The target is the MIP18 family-like domain-containing protein from Chloroflexota.

Target sequence: MMNETNTEMDYGARPAGMALGADDPLARPSYPIVTPGSPADNIKTALRQVVDPEIGLEVVQLGLIREITLDSDPPEIKMMLTTPFCPYGGWLIQQVKDVSESVAGFTIKVTLLPDLWDPDMMEDPGLLSGW

Starting binder: PLAEIAEVYDEYFDTVLERGGEAQLERMARQMTRRQARRFIRLFEGEAESRAMRLFLDIIRRIFQ

Computed backbone of the complex, before any changes:
Amino acid sequence: MMNETNTEMDYGARPAGMALGADDPLARPSYPIVTPGSPADNIKTALRQVVDPEIGLEVVQLGLIREITLDSDPPEIKMMLTTPFCPYGGWLIQQVKDVSESVAGFTIKVTLLPDLWDPDMMEDPGLLSGW
Amino acid sequence: PLAEIAEVYDEYFDTVLERGGEAQLERMARQMTRRQARRFIRLFEGEAESRAMRLFLDIIRRIFQ
Repeated sequence: MMNETNTEMDYGARPAGMALGADDPLARPSYPIVTPGSPADNIKTALRQVVDPEIGLEVVQLGLIREITLDSDPPEIKMMLTTPFCPYGGWLIQQVKDVSESVAGFTIKVTLLPDLWDPDMMEDPGLLSGW
Repeated sequence: PLAEIAEVYDEYFDTVLERGGEAQLERMARQMTRRQARRFIRLFEGEAESRAMRLFLDIIRRIFQ
């Protein structure tokens, strides 16, 4: 990934509306990457109601929802926990499953990924600092 | 319920064992606090179906007695 320096950088002088390869390399991704307005986006939006009790932030902000794949058999959500030993891990998994299935209207498999969580996965890591 | 959650963790620990072996399970266990280990054992000791999950529980029992 190219240099990630600051989420609020203003490069000045760039005209609005120009076809400049619209992707901003300094923009922080919001995981999972979904097509706006799609069923996966509806699920992603609903999942923002699921709050990690240890941190007090919702699972999409934390970057814990890694992938939503609804065209697989079974449909699947891949997620992480901030620590694999979180005492609320089972509850979080169940909440993700319940909320997602409620929006989707069908059963969804939830898979827990073995990767380590890092604050850089968050939409705004600054929410953990400044306190 | 707990049985469904245990299946998620069974698959998780199978993947951890496959990728990093028993040594990886031990490194994970040594990062736990005693309180975390006790809670984890209480939640899963009756629900562990996979060899990897049972191995992990044995490791944390040994470390945290």

Every structure and outcome here is a computer prediction, not a lab measurement.

Q: Is Q24E/M28L/Q36E in the binder expected to enhance or reduce affinity?

A: It is expected to enhance it, making this design the incumbent, the best so far and the base for further swaps. Binder Leu28 only grazes target Phe85, which Met28 packed against. Position 36 still brushes that ring, and 24 stays off the target. Elsewhere in the binder, Tyr9 gains a hydrogen bond to the target's Pro84 backbone, Phe13 meets target Phe85 and Arg19 meets target Pro114, while Tyr12 leaves Pro84. The benefit may come from this resettling.

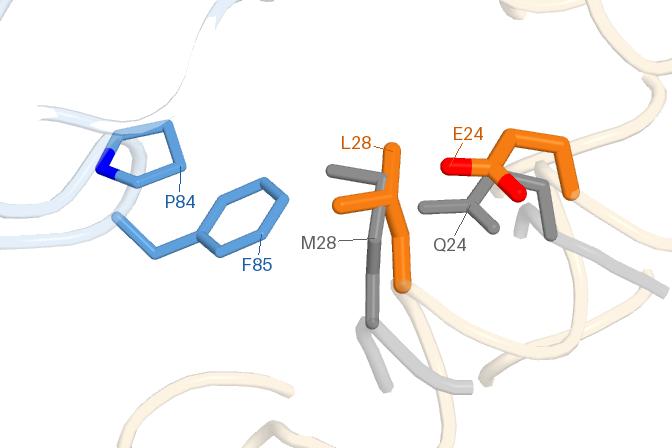
M28L and Q24E with target Pro84 and Phe85, showing old side chains in gray, new ones in orange and target residues in blue. Dashes in these pictures mark polar contacts in a single prediction; some don't hold up in repeat predictions, and the text doesn't count them.

Q: Does V8M/Y9R/T15I/R39M affect how the binder holds the target?

A: It seems to: predicted binding weakens sharply, and the incumbent stays. The variant has no reliable placement on the target. The swaps replace the binder's contacts with target Ile93, Leu112, Pro114 and Pro87 all at once. Trading binder Tyr9's ring for a charge beside nonpolar side chains is one plausible cause.

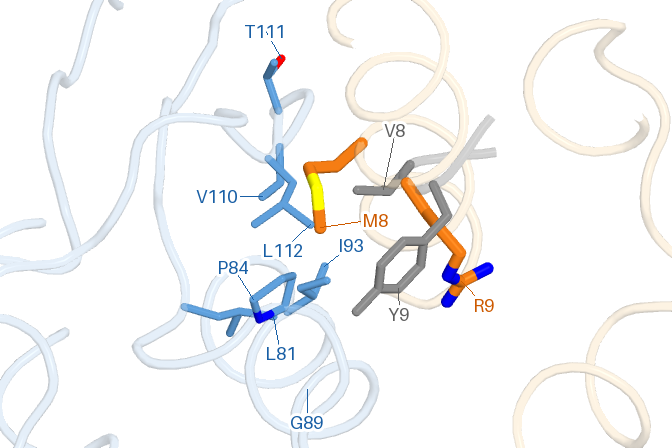
V8M and Y9R laid onto the earlier pose, with target Pro84, Ile93 and Leu112.

Q: If you tried Y12Q/F13Y/R19M, what would you anticipate for binding?

A: A steep predicted decline, with no dependable pose. In the incumbent, Tyr12 lies across target Leu112, Leu113 and Pro114, Phe13 meets target Phe85, and Arg19 forms a salt bridge with target Asp115. Glutamine lacks tyrosine's broad face and methionine cannot pair charges, so either loss could matter.

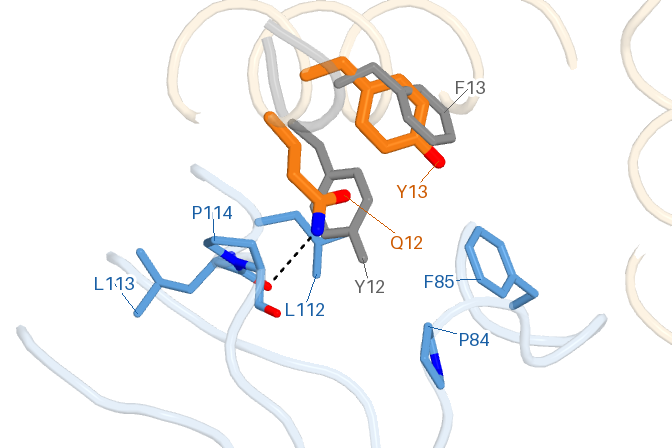
Y12Q and F13Y with target Phe85, Leu112, Leu113 and Pro114.

Q: Should we expect E11D/F13D/V16L to raise or lower affinity?

A: It is expected to lower it greatly, and the bound arrangement becomes uncertain. Shortening binder Glu11 may strain its salt bridge with target Lys109, while F13D puts a charge where a ring met target Phe85. Binder Val16 only skimmed target Pro114.

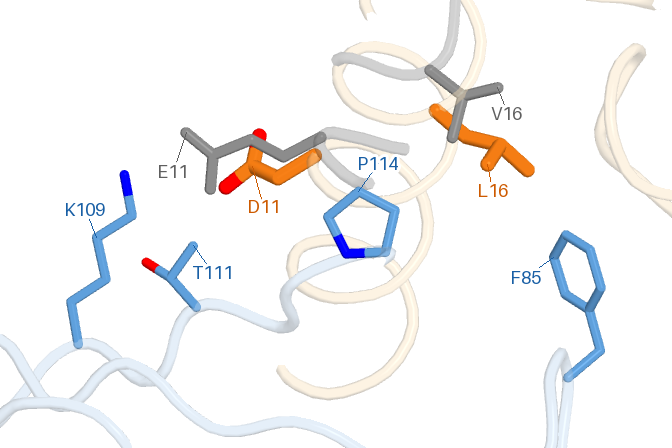
E11D and V16L with target Lys109, Thr111 and Pro114.

Q: Can you tell me whether Y9W/E36L/R39A/F40Y affects binding?

A: It appears to: modelled binding is far weaker, with no trustworthy pose. Tryptophan is bulkier than binder Tyr9 and lacks its hydroxyl, which may cost the bond to target Pro84. But the swaps also alter the binder's Glu36 and Phe40 beside target Phe85, and its Arg39 on target Pro87, so the cause stays open.

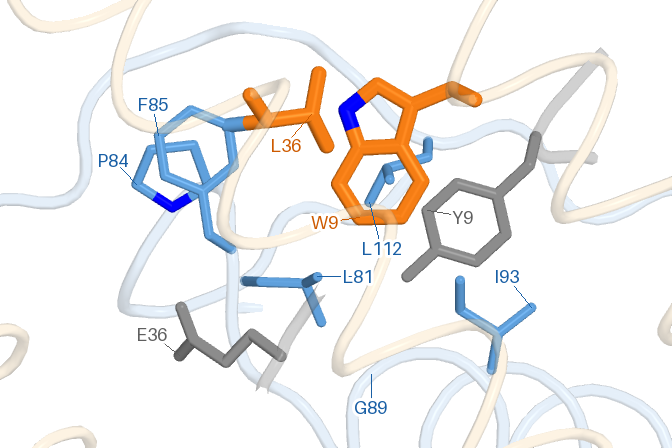
Y9W and E36L with target Pro84, Phe85 and Leu112.

Q: What outcome would you anticipate from T15A/R38L/A52S/I63L?

A: A predicted improvement, giving a new incumbent. Binder Ala15 rests on target Pro114 as threonine did, so a methyl group seems sufficient there. The other swapped positions make no lasting target contact. Binder Tyr9 adds target Phe85 and binder Tyr12 regains target Pro84, suggesting a snugger first helix, though no single swap can take the credit.

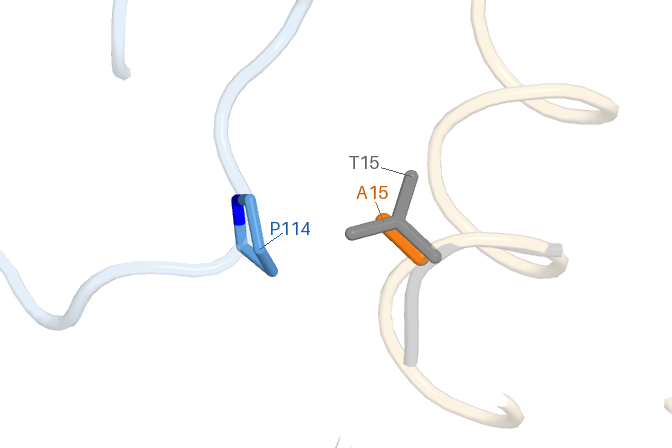
T15A beside target Pro114.

Q: Is P1S/I5V/R39H expected to be affinity-enhancing or affinity-reducing?

A: It is expected to be neither, so the incumbent stays. Binder Ser1 makes a backbone hydrogen bond with target Gln94, while the shorter Val5 loses Gln94 but keeps target Gly90 and Ile93. Binder His39 takes over arginine's place on target Pro87, and Ala15 slips off target Pro114. The gains and losses may cancel.

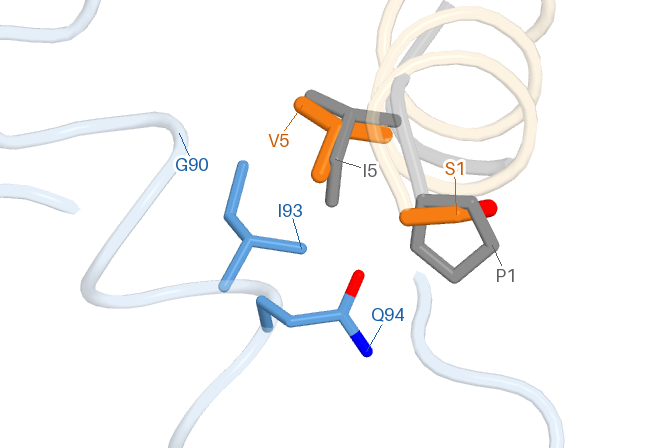
I5V and P1S with target Gly90, Ile93 and Gln94.

Q: Does P1N/I5T/V16L/R19F change binding?

A: It seems to: computed binding falls a long way. Binder Phe19 loses arginine's salt bridge to target Asp115, along with its hydrogen bond and packing at Pro114. The more polar Thr5 leaves target Ile93 and only brushes Gly90 and Gln94, and binder Tyr9 loses target Phe85. These losses apparently outweigh binder Asn1's new backbone bond with target Gln94 and Leu16's closer fit on Pro114.

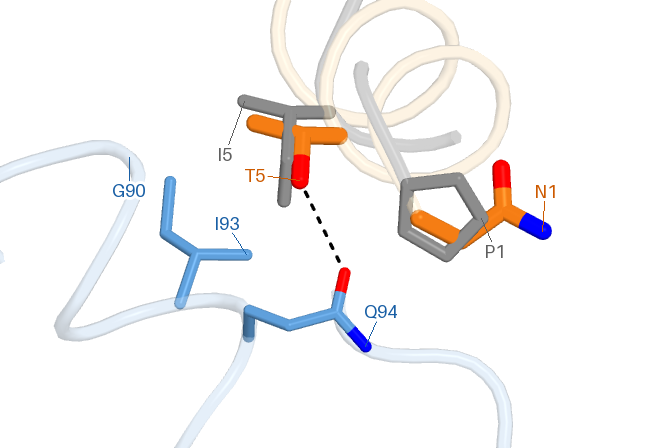
I5T and P1N with target Gly90, Ile93 and Gln94.

Q: If you made L28Q/R35A/R39Y, how would binding fare?

A: Essentially no change is predicted, and the swaps are not kept. Binder Gln28 still lies against target Phe85, Tyr39 holds target Pro87, and position 35 stays out of contact. The first helix gains some packing, though binder Val8 loses target Leu112. Positions 28 and 39 appear to accept quite different side chains.

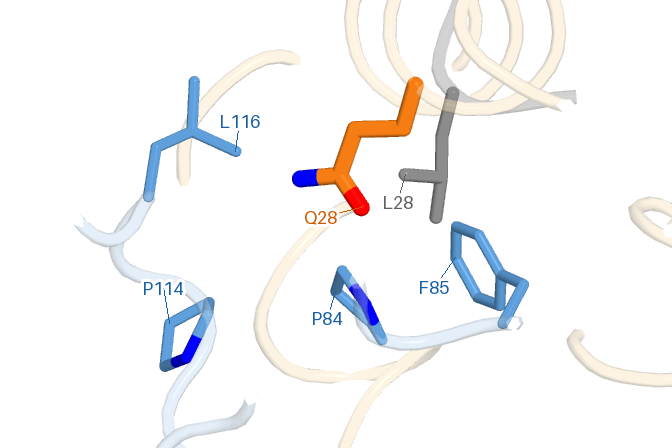
L28Q with target Pro84, Phe85, Pro114 and Leu116.

Q: Would you expect E11D/Y12F/V16M/F56W to strengthen or weaken affinity?

A: It is expected to weaken it severely. Binder Asp11 hardly reaches target Lys109, so the salt bridge is gone, and binder Tyr9 loses target Ile93. The binder's Phe12 and Trp56 keep their predecessors' partners, and Met16 settles onto target Pro114. The shortened acid is the most visible suspect, but it is not tested alone.

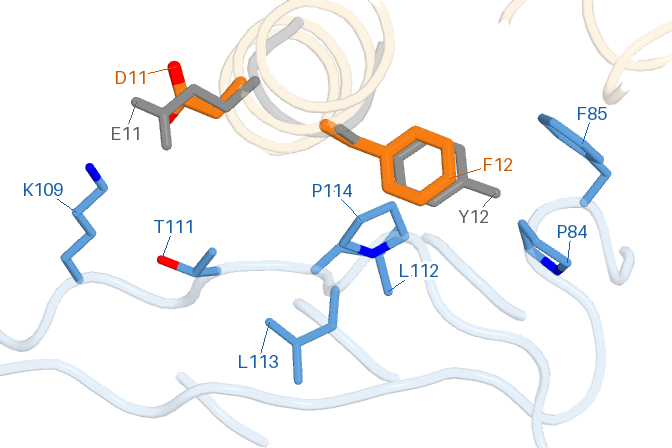
Y12F and E11D with target Pro84, Lys109, Leu112 and Pro114.

Q: Does I5V/F13L/R39H make a difference to binding?

A: It seems to: predicted binding improves, and this becomes the incumbent. Binder Val5 keeps only target Gly90, Leu13 gives up target Phe85, and His39 stays on target Pro87. Meanwhile, binder Tyr9 gains packing on target Pro84, and Tyr12 on Phe85. Since I5V/R39H was neutral alongside P1S, F13L may be letting the tyrosines settle, though no step isolates it.

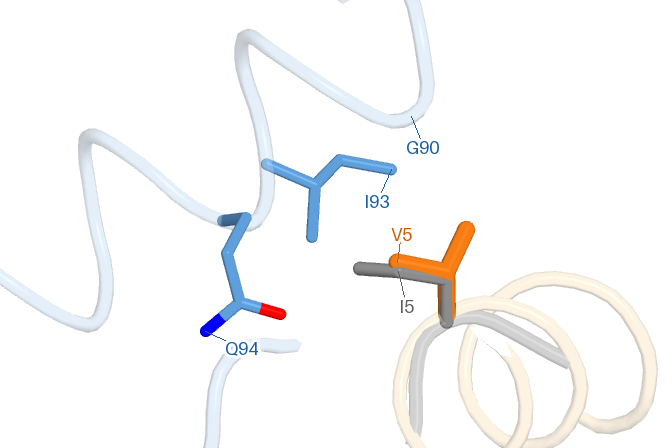
I5V with target Gly90, Ile93 and Gln94.

Q: What would you anticipate if you tried V8Q/Y12W/H39F?

A: A large predicted decline, with no convincing placement. Binder Val8 sat on target Ile93 and Leu112, a greasy spot that probably suits glutamine poorly. Binder Tyr12 spanned the target loops carrying Phe85 and Pro114, where tryptophan may not fit. Replacing His39 on target Pro87 could also contribute.

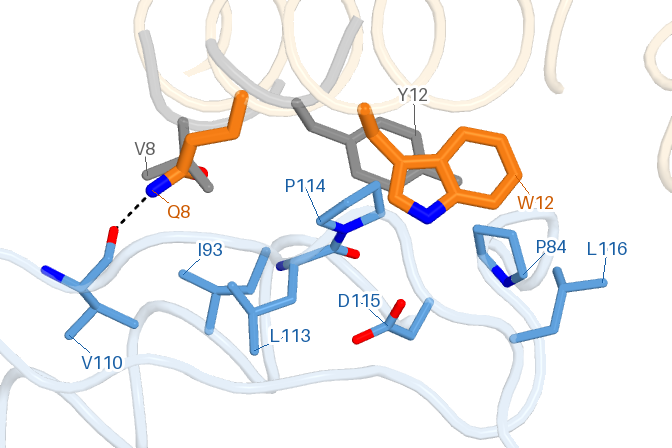
Y12W and V8Q with target Pro84, Ile93, Leu113 and Pro114.

Q: Is P1N/Y9M/E36F expected to enhance or reduce affinity?

A: It is expected to reduce it drastically, leaving the pose unresolved. Methionine cannot reproduce binder Tyr9's hydrogen bond to target Pro84, or its ring's fit among Phe85, Ile93 and Leu112. That is a likely cause, although binder Pro1 on target Gln94 and Glu36 on target Phe85 and Cys86 are replaced too.

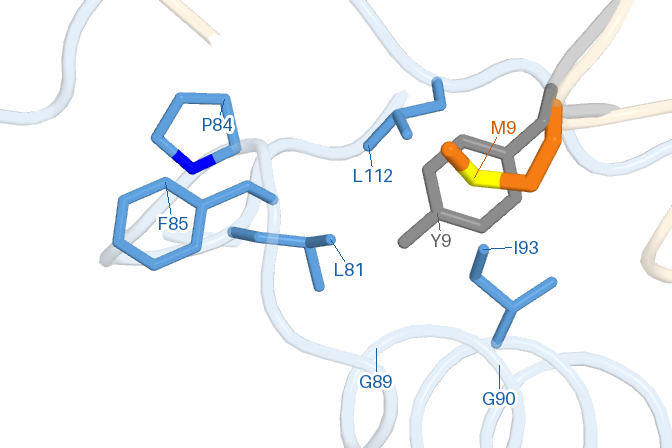
Y9M with target Pro84, Phe85, Ile93 and Leu112.

Q: Can you tell me whether L17A/F44Y/G46N affects binding?

A: It appears to: modelled binding improves, and the swaps join the incumbent. None of the replaced residues had a lasting target contact, and of the new ones only Tyr44 grazes target Gly90. Binder Val5 picks up target Ile93, while Tyr9 loses packing on target Pro84 but keeps its hydrogen bond. These small shifts do not clearly explain the gain.

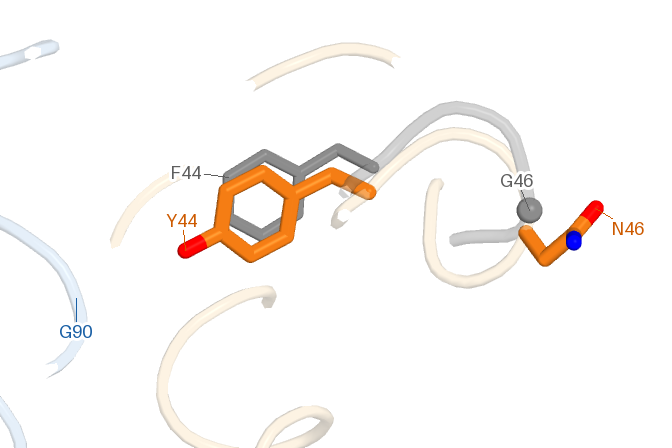
F44Y and G46N with target Gly90.

Q: If you tried P1S/L2N/R54K, what outcome would you anticipate?

A: Much the same predicted binding, so the incumbent stands. Target Gln94, only brushed by binder Pro1, now hydrogen-bonds with the binder's Ser1 backbone and Glu4. Positions 2 and 54 remain off the target. Such bonds may gain little because water competes for them.

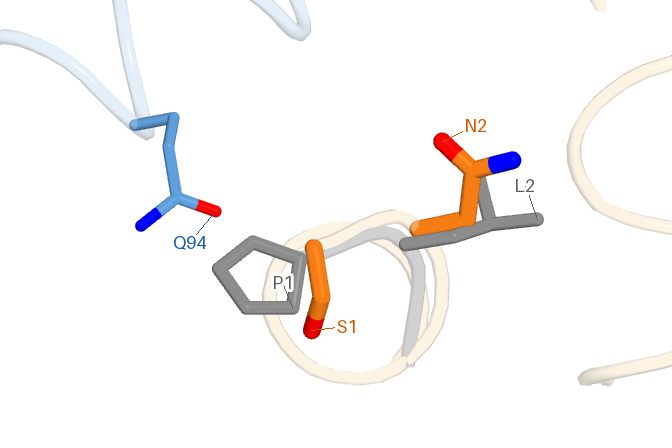
P1S and L2N with target Gln94.

Q: Should we expect E11N/A15E/L28E/E36L to raise or lower affinity?

A: It is expected to fall steeply, and no reliable pose emerges. Binder Asn11 lacks the charge that paired with target Lys109. Acids replace binder Ala15 and Leu28, which rested on the target's nonpolar Pro114 and Phe85, and leucine replaces Glu36 beside target Phe85 and Cys86. Any of these could hurt.

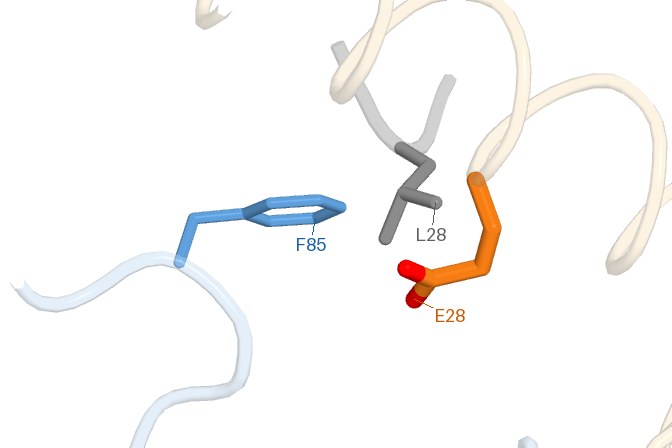
L28E laid onto the earlier pose, beside target Phe85.

Q: Does P1S/E47Y/R51E affect how the binder binds?

A: It doesn't appear to in the prediction, and the incumbent remains. Binder Ser1 again turns proline's light touch on target Gln94 into a backbone hydrogen bond without evident benefit. Binder positions 47 and 51 have no lasting target contact before or after.

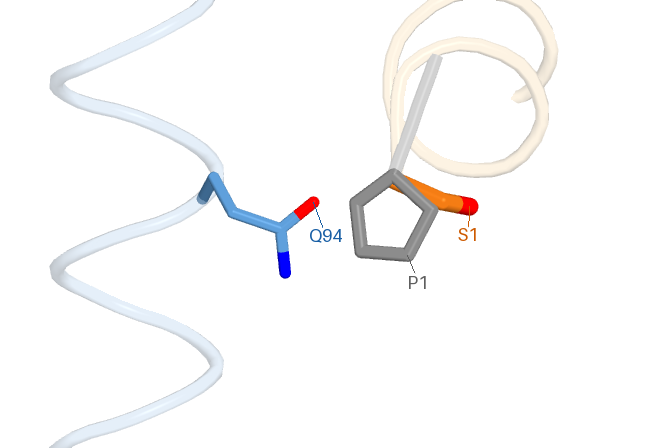
P1S beside target Gln94.

The best design overall combines Q24E/M28L/Q36E, T15A/R38L/A52S/I63L, I5V/F13L/R39H and L17A/F44Y/G46N. It is predicted to bind far better than the start, with a confidently modelled interface.

Final binder: PLAEVAEVYDEYLDAVAERGGEAELERLARQMTRREALHFIRLYENEAESRSMRLFLDIIRRLFQ

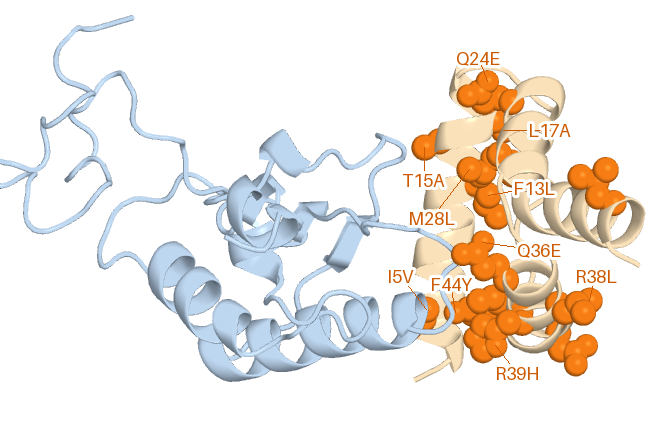
The final complex, with the target pale blue, the binder pale orange and side chains that differ from the start as orange spheres.

For this target, the predictions favor a binder helix carrying two tyrosines. Tyr9 hydrogen-bonds to the target's Pro84 backbone and lies against its Phe85, Ile93 and Leu112, while Tyr12 bridges the target's Phe85 and Pro114 loops. Long charged side chains add salt bridges, from Glu11 to target Lys109 and from Arg19 to target Asp115. Compact nonpolar residues at binder positions 5, 8 and 15 complete that face. The binder's Leu28, Met32, Glu36, Phe40 and Phe56 surround target Phe85, and position 39 can cover target Pro87 with histidine, arginine or tyrosine.

The predictions disfavor replacing either tyrosine, shortening or neutralizing Glu11, removing Arg19's charge, or putting acids at binder positions 13, 15 or 28. Larger residues at 8 or 16 and hydrophobic ones at 36 also appear only in steep declines, and extra hydrogen bonds to target Gln94 bring no evident gain. Because every step combines several swaps, these preferences are inferences from recurring patterns.